Minibinder variants against a LuxR C-terminal-related transcriptional regulator

The surface that the binder covered on this LuxR C-terminal-related transcriptional regulator was a largely nonpolar patch formed by helices and strands, bordered by polar side chains and loops. All structures and binding effects below are model predictions, and experiments might show something different.

Target sequence: MFDDQLRIQLLASPSVQNQSFCHLLVQHTQLPIELVDYRQAQQVKSSVRCINVFDCQLEWPDDMCRHFNHDDKVVANVLLNIAPDTPIHSIAQWQKLKGVFQTDDSLERVCQGLKAIVIGENWLSRRFSQQLLDYLQTTRSDILEPNTEVSSLTKRERQVLISLKQGQSNMDIAQNLFVSEHTIKSHLYKIFKKIEVKNRTQAIEWAKCHL

Starting binder, 72 residues: SRYSSEEEEEELDKAFAELQKAMEDGDSKKIRKALKKFKKFDKGGKFSFLQKYIVKEAKKLLKELKKKKKKK

The predicted pose of the binder on its target:
């Protein structure tokens, strides 16, 4: 028996709609797509290489994202039904992210994207690619020069806090870093959790005491 | 969650199935009725990819059925 098999899992509710959708995708792509009940997905580990397609109208908690990120049989994670206003940090948390499809994408584009992802290509919209790149570039700078002395803050996170202390707005910081304001809001969320503060005023006070 | 299988989701799923059956039958009147009922579930334009797709396909099929009626 030869093990070149690839499993593609549509992780969603077992509704008539999703059964029809799975059938439609198989018809147009000829790919081995199976509907998997999202409630059972955390309990099943694939014995073969797999691609996961997540229905993002469902909520996907952090522990479930970590489960799939750590599954070494997963070669790609794909997000379906992404709303335009989805925070970039919730998308960026997925590892092996190869595709993001919005609710207004055409069936033709979804099928073309799935075929491309199967052969190892990335399939991201131009807008999401730009937002994700901007977010990852600021996050990657933090990774390359980490500083663990002050609550595990990176160099970039310290710079953001210094900017807050200086009275800069989110828009000011975004302009200086050449990213969107949404990207700065996502970074601030992570910083506030790291330094264990609840709001901007507390973060400024923390920065005054520690920076 | 405890609310993942809401009664509203079941009603939406039934409306989807009814629309799909009307399209398979090729009955313009049934398609229009089922489409109107199905679209009532579109709360603030929040339809999924599939839900938007079936609406587009229903409208496309209605246009094709109108063309066939004119040629007779």
């Amino acid at each position: 028996m030869f093990d070149d098999q690839l499993r593609i899992q549509l992780l969603a509710s077992p509704s008539v709609q999703n059964q029809s959708f799975c059938h439609l995708l198989v018809q147009h792509t000829q790919l081995p797509i199976e509907l998997v009940d999202y409630r059972q997905a955390q309990q099943v580990k694939s014995s073969v290489r797999c691609i996961n397609v997540f229905d993002c109208q469902l909520e996907w908690p952090d522990d479930m994202c970590r489960h799939f990120n750590h599954d070494d049989k997963v070669v790609a994670n794909v997000l379906l039904n992404i709303a335009p206003d989805t925070p970039i940090h919730s998308i960026a948390q997925w590892q092996k992210l190869k595709g993001v499809f919005q609710t207004d994408d055409s069936l033709e584009r979804v099928c073309q994207g799935l075929k491309a992802i199967v052969i190892g290509e990335n399939w991201l919209s131009r807008r999401f690619s730009q937002q994700l790149l901007d977010y990852l570039q600021t996050t990657r700078s933090d990774i390359l020069e980490p500083n663990t002395e002050v609550s595990s803050l990176t160099k970039r996170e310290r710079q953001v806090l210094i900017s807050l202390k200086q009275g800069q707005s989110n828009m000011d910081i975004a302009q200086n870093l050449f990213v969107s304001e949404h990207t700065i809001k996502s970074h601030l969320y992570k910083i506030f959790k790291k330094i264990e503060v609840k709001n901007r005023t507390q973060a400024i006070e923390w920065a005054k005491c520690h920076l | 969650s405890r609310y993942s299988s809401e009664e509203e989701e079941e009603e939406l799923d039934k409306a989807f199935a009814e629309l799909q059956k009307a399209m398979e039958d090729g009955d313009s009147k049934k398609i229009r009725k089922a489409l109107k009922k199905f679209k009532k579930f579109d709360k603030g334009g929040k339809f999924s990819f599939l839900q938007k797709y079936i609406v587009k396909e229903a409208k496309k099929l209605l246009k094709e059925l109108k063309k066939k009626k004119k040629k007779k």

At the start, the binder's first helix lay along target S15, V16, Q17 and S20. Its third helix faced target F21, L24, L107 and V110, and the loop before that helix reached target Q57. Each variant was made from the best design so far, initially the starting binder, and compared with it.

Variant 1. Under Q51S, the binder's predicted affinity moved downward. Q51, in the third helix, had hydrogen-bonded to target Q17, whereas serine made no lasting contact, probably because it was too short. Binder F16 picked up packing on target V16, but the backbone hydrogen bond from binder F49 to target N81 disappeared. The mutation was dropped.

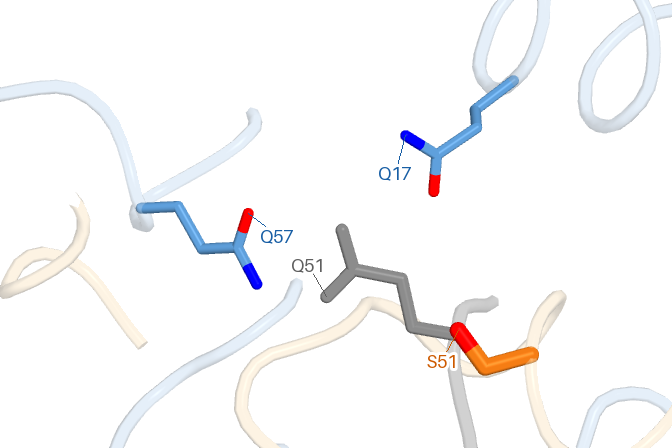
Q51S near target Q17 and Q57, with the old side chain in gray, the new one in orange and target residues in blue. The close-ups each come from a single predicted structure, whose polar contacts are dashed; the description keeps to bonds found in a majority of the models.

Variant 2. Carrying K52E, the binder was greatly impaired in modelled binding. K52, in the third helix, had packed against target T103 and hydrogen-bonded to it. Glutamate did neither, and the backbone bonds from binder K46 to target Q57 and from binder F49 to target N81 also went. The new negative charge may have been repelled by nearby target D104 and D105. K52 stayed.

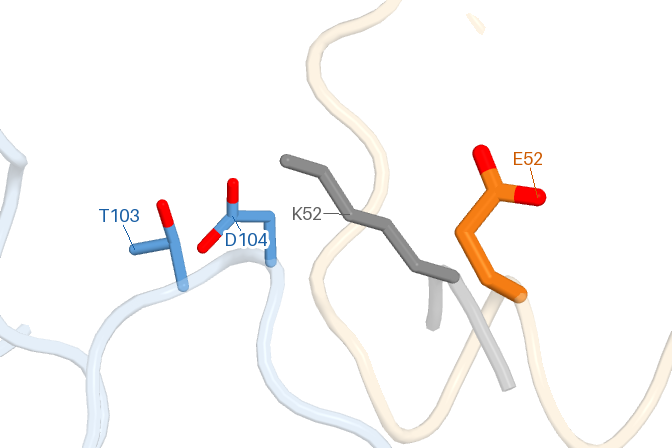
K52E beside target T103 and D104.

Variant 3. For D13N, the predicted affinity was severely compromised. D13, in the first helix, had packed on target S15 and V16 and hydrogen-bonded to the backbone of V16 and Q17, as well as to the Q17 side chain. With asparagine, the binder could not be placed reliably. Those backbone groups begin a target helix, where exposed amides favor a negative charge, so the neutral replacement probably removed an anchor. D13 was retained.

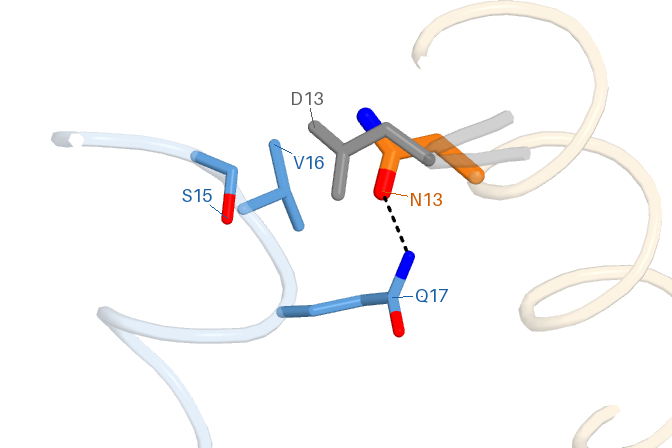
D13N with target S15, V16 and Q17.

Variant 4. Grafting Q20Y/Y53M onto the best design so far sharply loosened its predicted grip. Q20, in the first helix, had hydrogen-bonded to target S20, while Y53, in the third, had packed on target L24 and L107. The variant had no dependable binding position. Either added bulk at 20 or the loss of a flat ring at 53 could have been responsible, and neither mutation was kept.

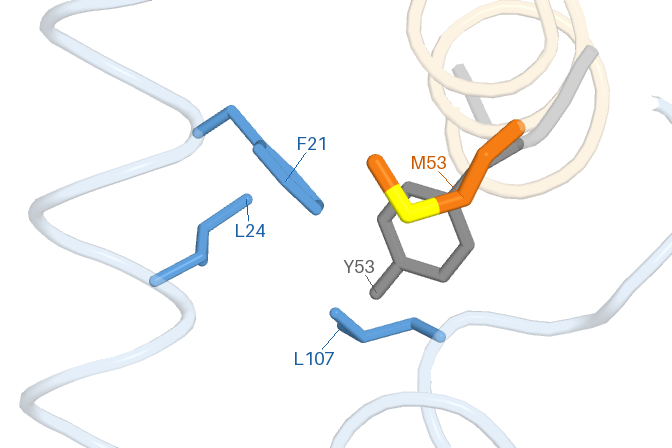
Y53M near target F21, L24 and L107.

Variant 5. According to the structural model, A17N/Y53F greatly decreased binding. Binder residue 17, in the first helix, only grazed target V16 before and after, and F53 packed on target L24 and L107 as tyrosine had. The contacts therefore did not explain the loss. Asparagine's poor helix propensity or the missing hydroxyl may have mattered. Both mutations were discarded.

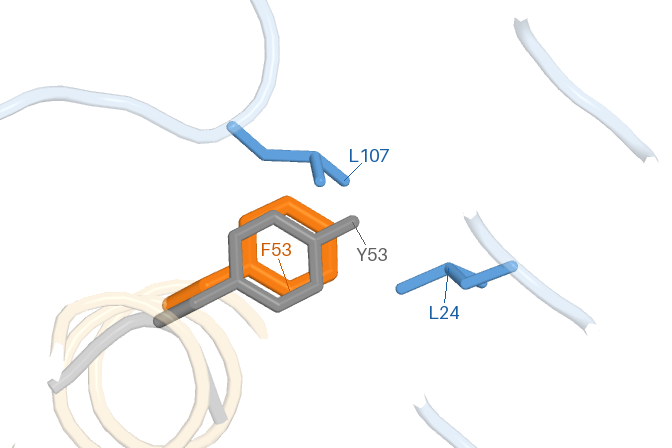
Y53F with target L24 and L107.

Variant 6. Given F16Q/F47L, the variant was expected to fall far short of the best design so far. F16, in the first helix, had packed on target Q17 and S20, while F47, in the loop, had only brushed target Q57 and T103. No trustworthy complex emerged. Removing both rings may have cost interface packing, support within the binder, or both. The pair was set aside.

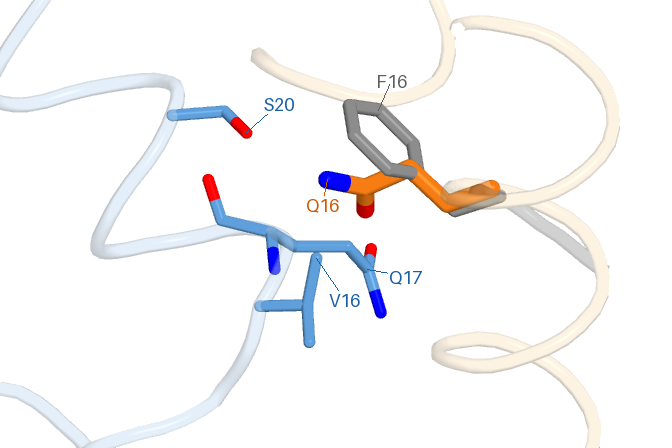
F16Q near target V16, Q17 and S20, with the variant laid onto the earlier design's pose.

Variant 7. With F49L, predicted affinity rose. In the third helix, F49 had packed on target F21, D105, S106, L107 and V110. Leucine gave up L107 but kept the rest, along with the backbone bond to target N81, and binder F16 gained packing on target V16. The smaller, still nonpolar side chain may have seated more comfortably in this pocket. This became the best design so far.

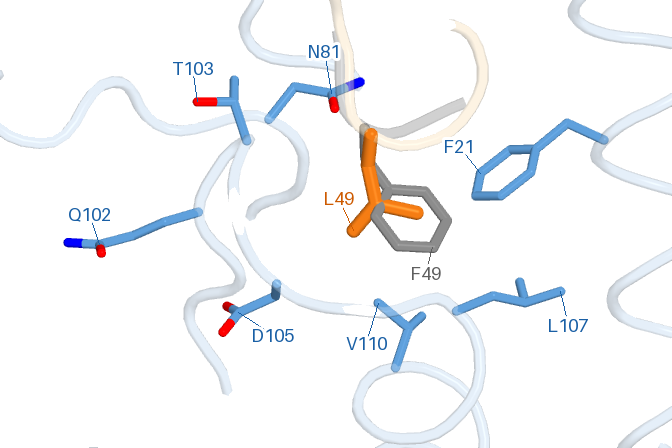
F49L among target F21, N81, Q102, T103, D105, L107 and V110.

Variant 8. Carrying Q20R/L50F, the binder showed improved binding in the model. R20, in the first helix, preserved glutamine's hydrogen bond to target S20. In the third helix, L50 had packed on target Q17 and F21, and phenylalanine extended this to S20 and L24. Binder L49 meanwhile traded target D105 and S106 for L80. Fuller coverage of the nonpolar patch was a plausible cause, although neither mutation was tested alone. Both joined F49L in the best design so far.

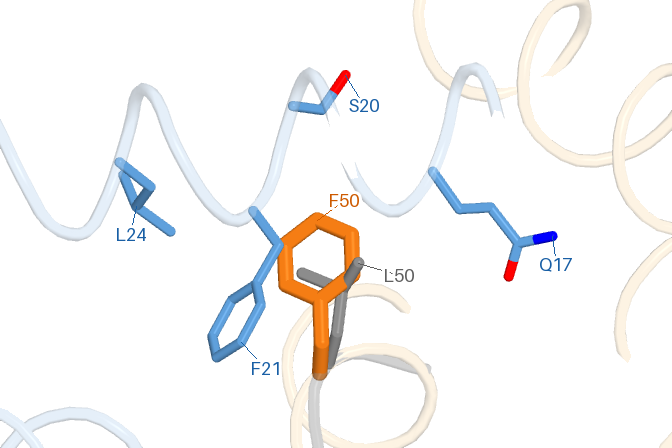
L50F against target Q17, S20, F21 and L24.

Variant 9. Computed affinity for L12F/F50M was compromised. Binder residue 12, in the first helix, remained at the fringe of target Q17. M50 held target F21 and L24 but lost the ring's packing on Q17 and S20, and binder D13 lost its bond to the target Q17 side chain. Binder L49 shifted from target L80 to D105, and binder K52 packed on target T103. Flexible methionine may have filled the site less well, though L12F could also have contributed. Neither was kept.

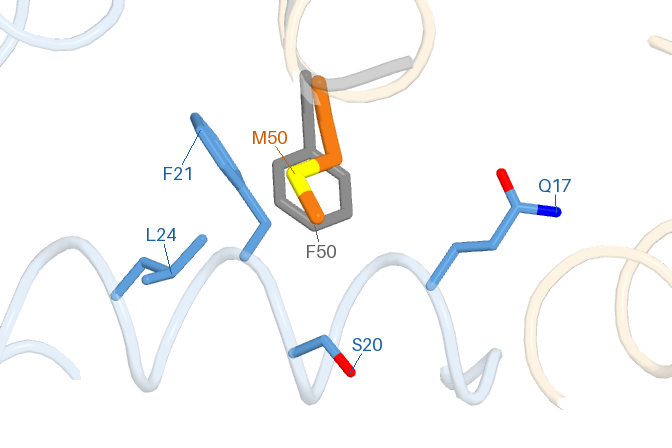
F50M with target Q17, S20, F21 and L24.

Variant 10. Grafting K46R onto the best design so far left its predicted grip about the same. This loop residue hydrogen-bonded to target Q57 through its backbone in both cases, which probably explains why exchanging positive side chains mattered little. K46 remained.

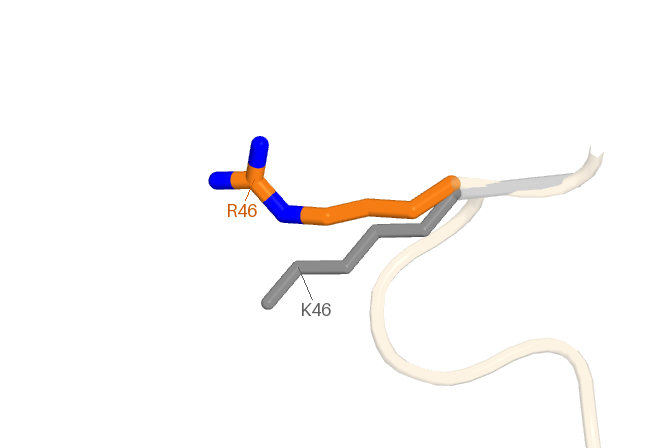
K46R, with no target residue close enough to be drawn.

Variant 11. According to the model, D13E/F38Y left binding essentially unaffected. E13 reproduced aspartate's contacts with target S15, V16 and Q17, consistent with a need for negative charge there. In the second helix, F38 had hardly reached target Q17, whereas tyrosine hydrogen-bonded to it. That bond brought no net gain in this pairing, in which binder L49 also exchanged target L80 for D105. The pair was not adopted.

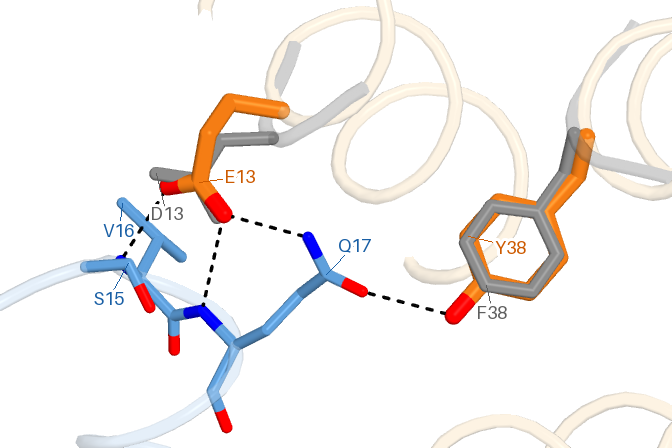
D13E/F38Y near target S15, V16 and Q17.

Variant 12. Given F47P, the variant was expected to bind less well than the best design so far. Both residues only skimmed target Q57 and T103, so the effect was probably indirect: proline may have reshaped the loop or removed support supplied by the ring. Binder F50 lost target L24, although binder L49 and K52 gained packing on target D105 and T103, respectively. F47 stayed.

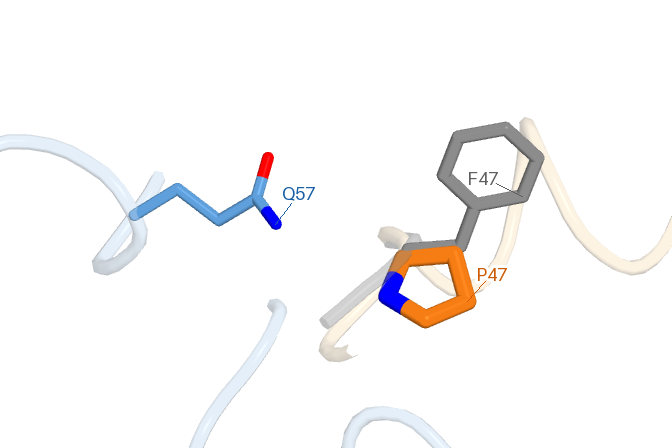
F47P near target Q57.

Variant 13. Under F16Y, predicted affinity barely moved. Tyrosine kept this first-helix position's packing on target V16, Q17 and S20 and added a hydrogen bond to S20, while binder L49 swapped target L80 for D105. The new bond may merely have replaced bonds to water. The mutation was not carried forward.

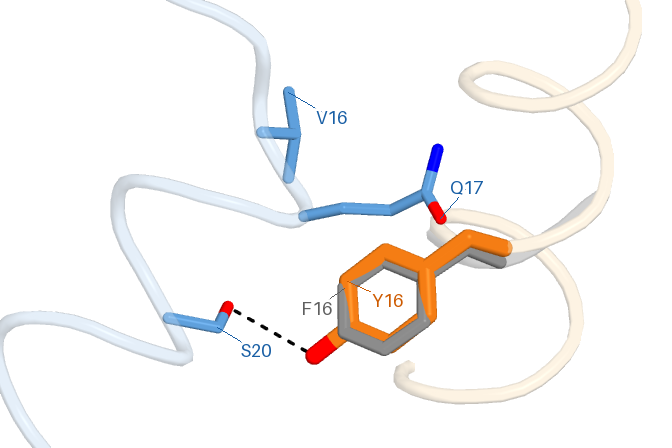
F16Y against target V16, Q17 and S20.

Variant 14. Carrying F16Y/A17V, the binder was about unchanged in modelled binding. Y16 and L49 behaved as in the preceding variant. Valine turned alanine's glancing contact with target V16 into packing, and binder E9 gained a hydrogen bond to target S13. Since F16Y alone had been neutral, these additions at the interface edge apparently offered little. Neither mutation was retained.

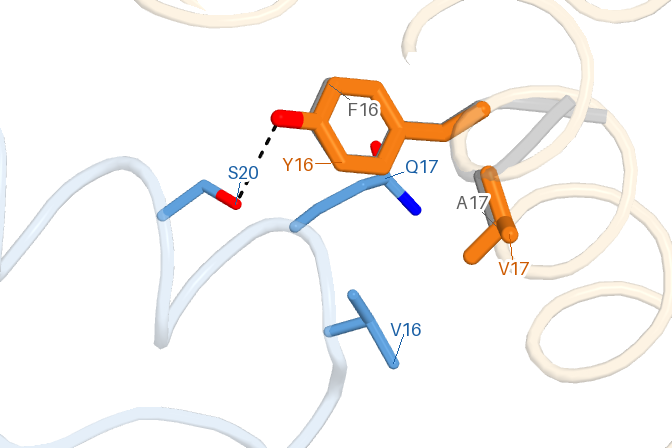
F16Y/A17V with target V16, Q17 and S20.

Variant 15. For D13E/F47P, predicted affinity was reduced. E13 again kept aspartate's contacts, and P47 stayed marginal to target Q57 and T103. Binder L49 moved from target L80 to D105, and binder K52 packed on target T103. Proline was the likelier cause, having lowered predicted binding alone. Binder F50 kept target L24 this time, so losing that contact could not explain both results. The pair was dropped.

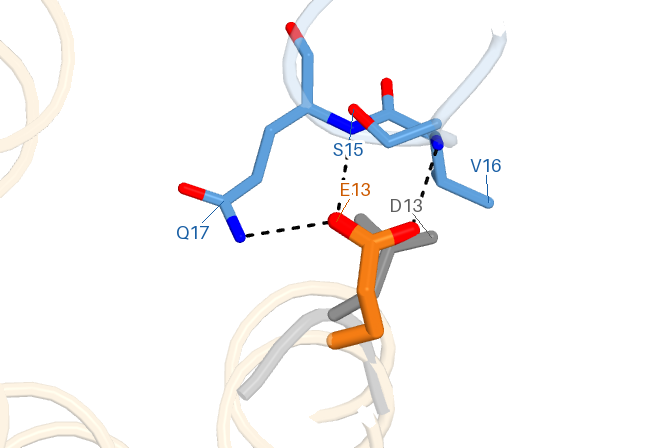
D13E beside target S15, V16 and Q17.

The best design overall was variant 8, carrying Q20R/F49L/L50F. Its interface was modelled with confidence, and it was predicted to bind far better than the start.

Final sequence: SRYSSEEEEEELDKAFAELRKAMEDGDSKKIRKALKKFKKFDKGGKFSLFQKYIVKEAKKLLKELKKKKKKK

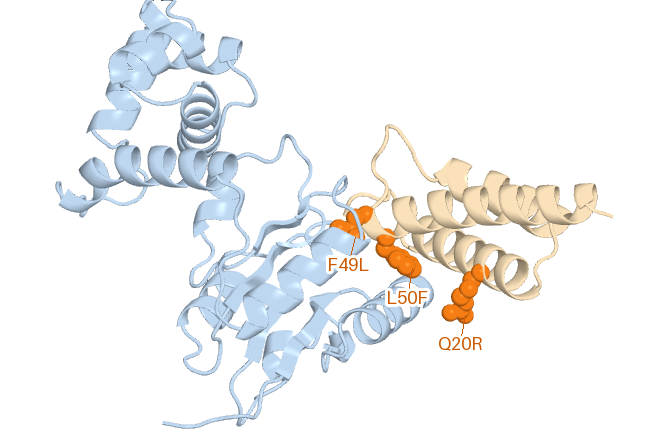
The whole final complex, with the target in pale blue, the binder in pale orange and side chains that differ from the start as orange spheres.

For this target, the predictions favored a nonpolar center on the binder's third helix: leucine at 49 against target F21, L80 and V110, phenylalanine at 50 across target Q17, S20, F21 and L24, and tyrosine at 53 on target L24 and L107. On the first helix, they favored an acidic residue at 13 for the target backbone at V16 and Q17, an aromatic ring at 16, and arginine at 20 bonding to target S20. The support for binder R20, F50 and Y53 came from paired mutations, as did that for needing a ring at 16. Glutamine suited binder position 51, where it reached target Q17, and lysine or arginine served at 46.

The predictions argued against asparagine at binder position 13, serine at 51, proline at 47 and glutamate at 52, even though K52 had no steady target contact in the final model. Extra hydrogen bonds around the rim brought no clear predicted benefit.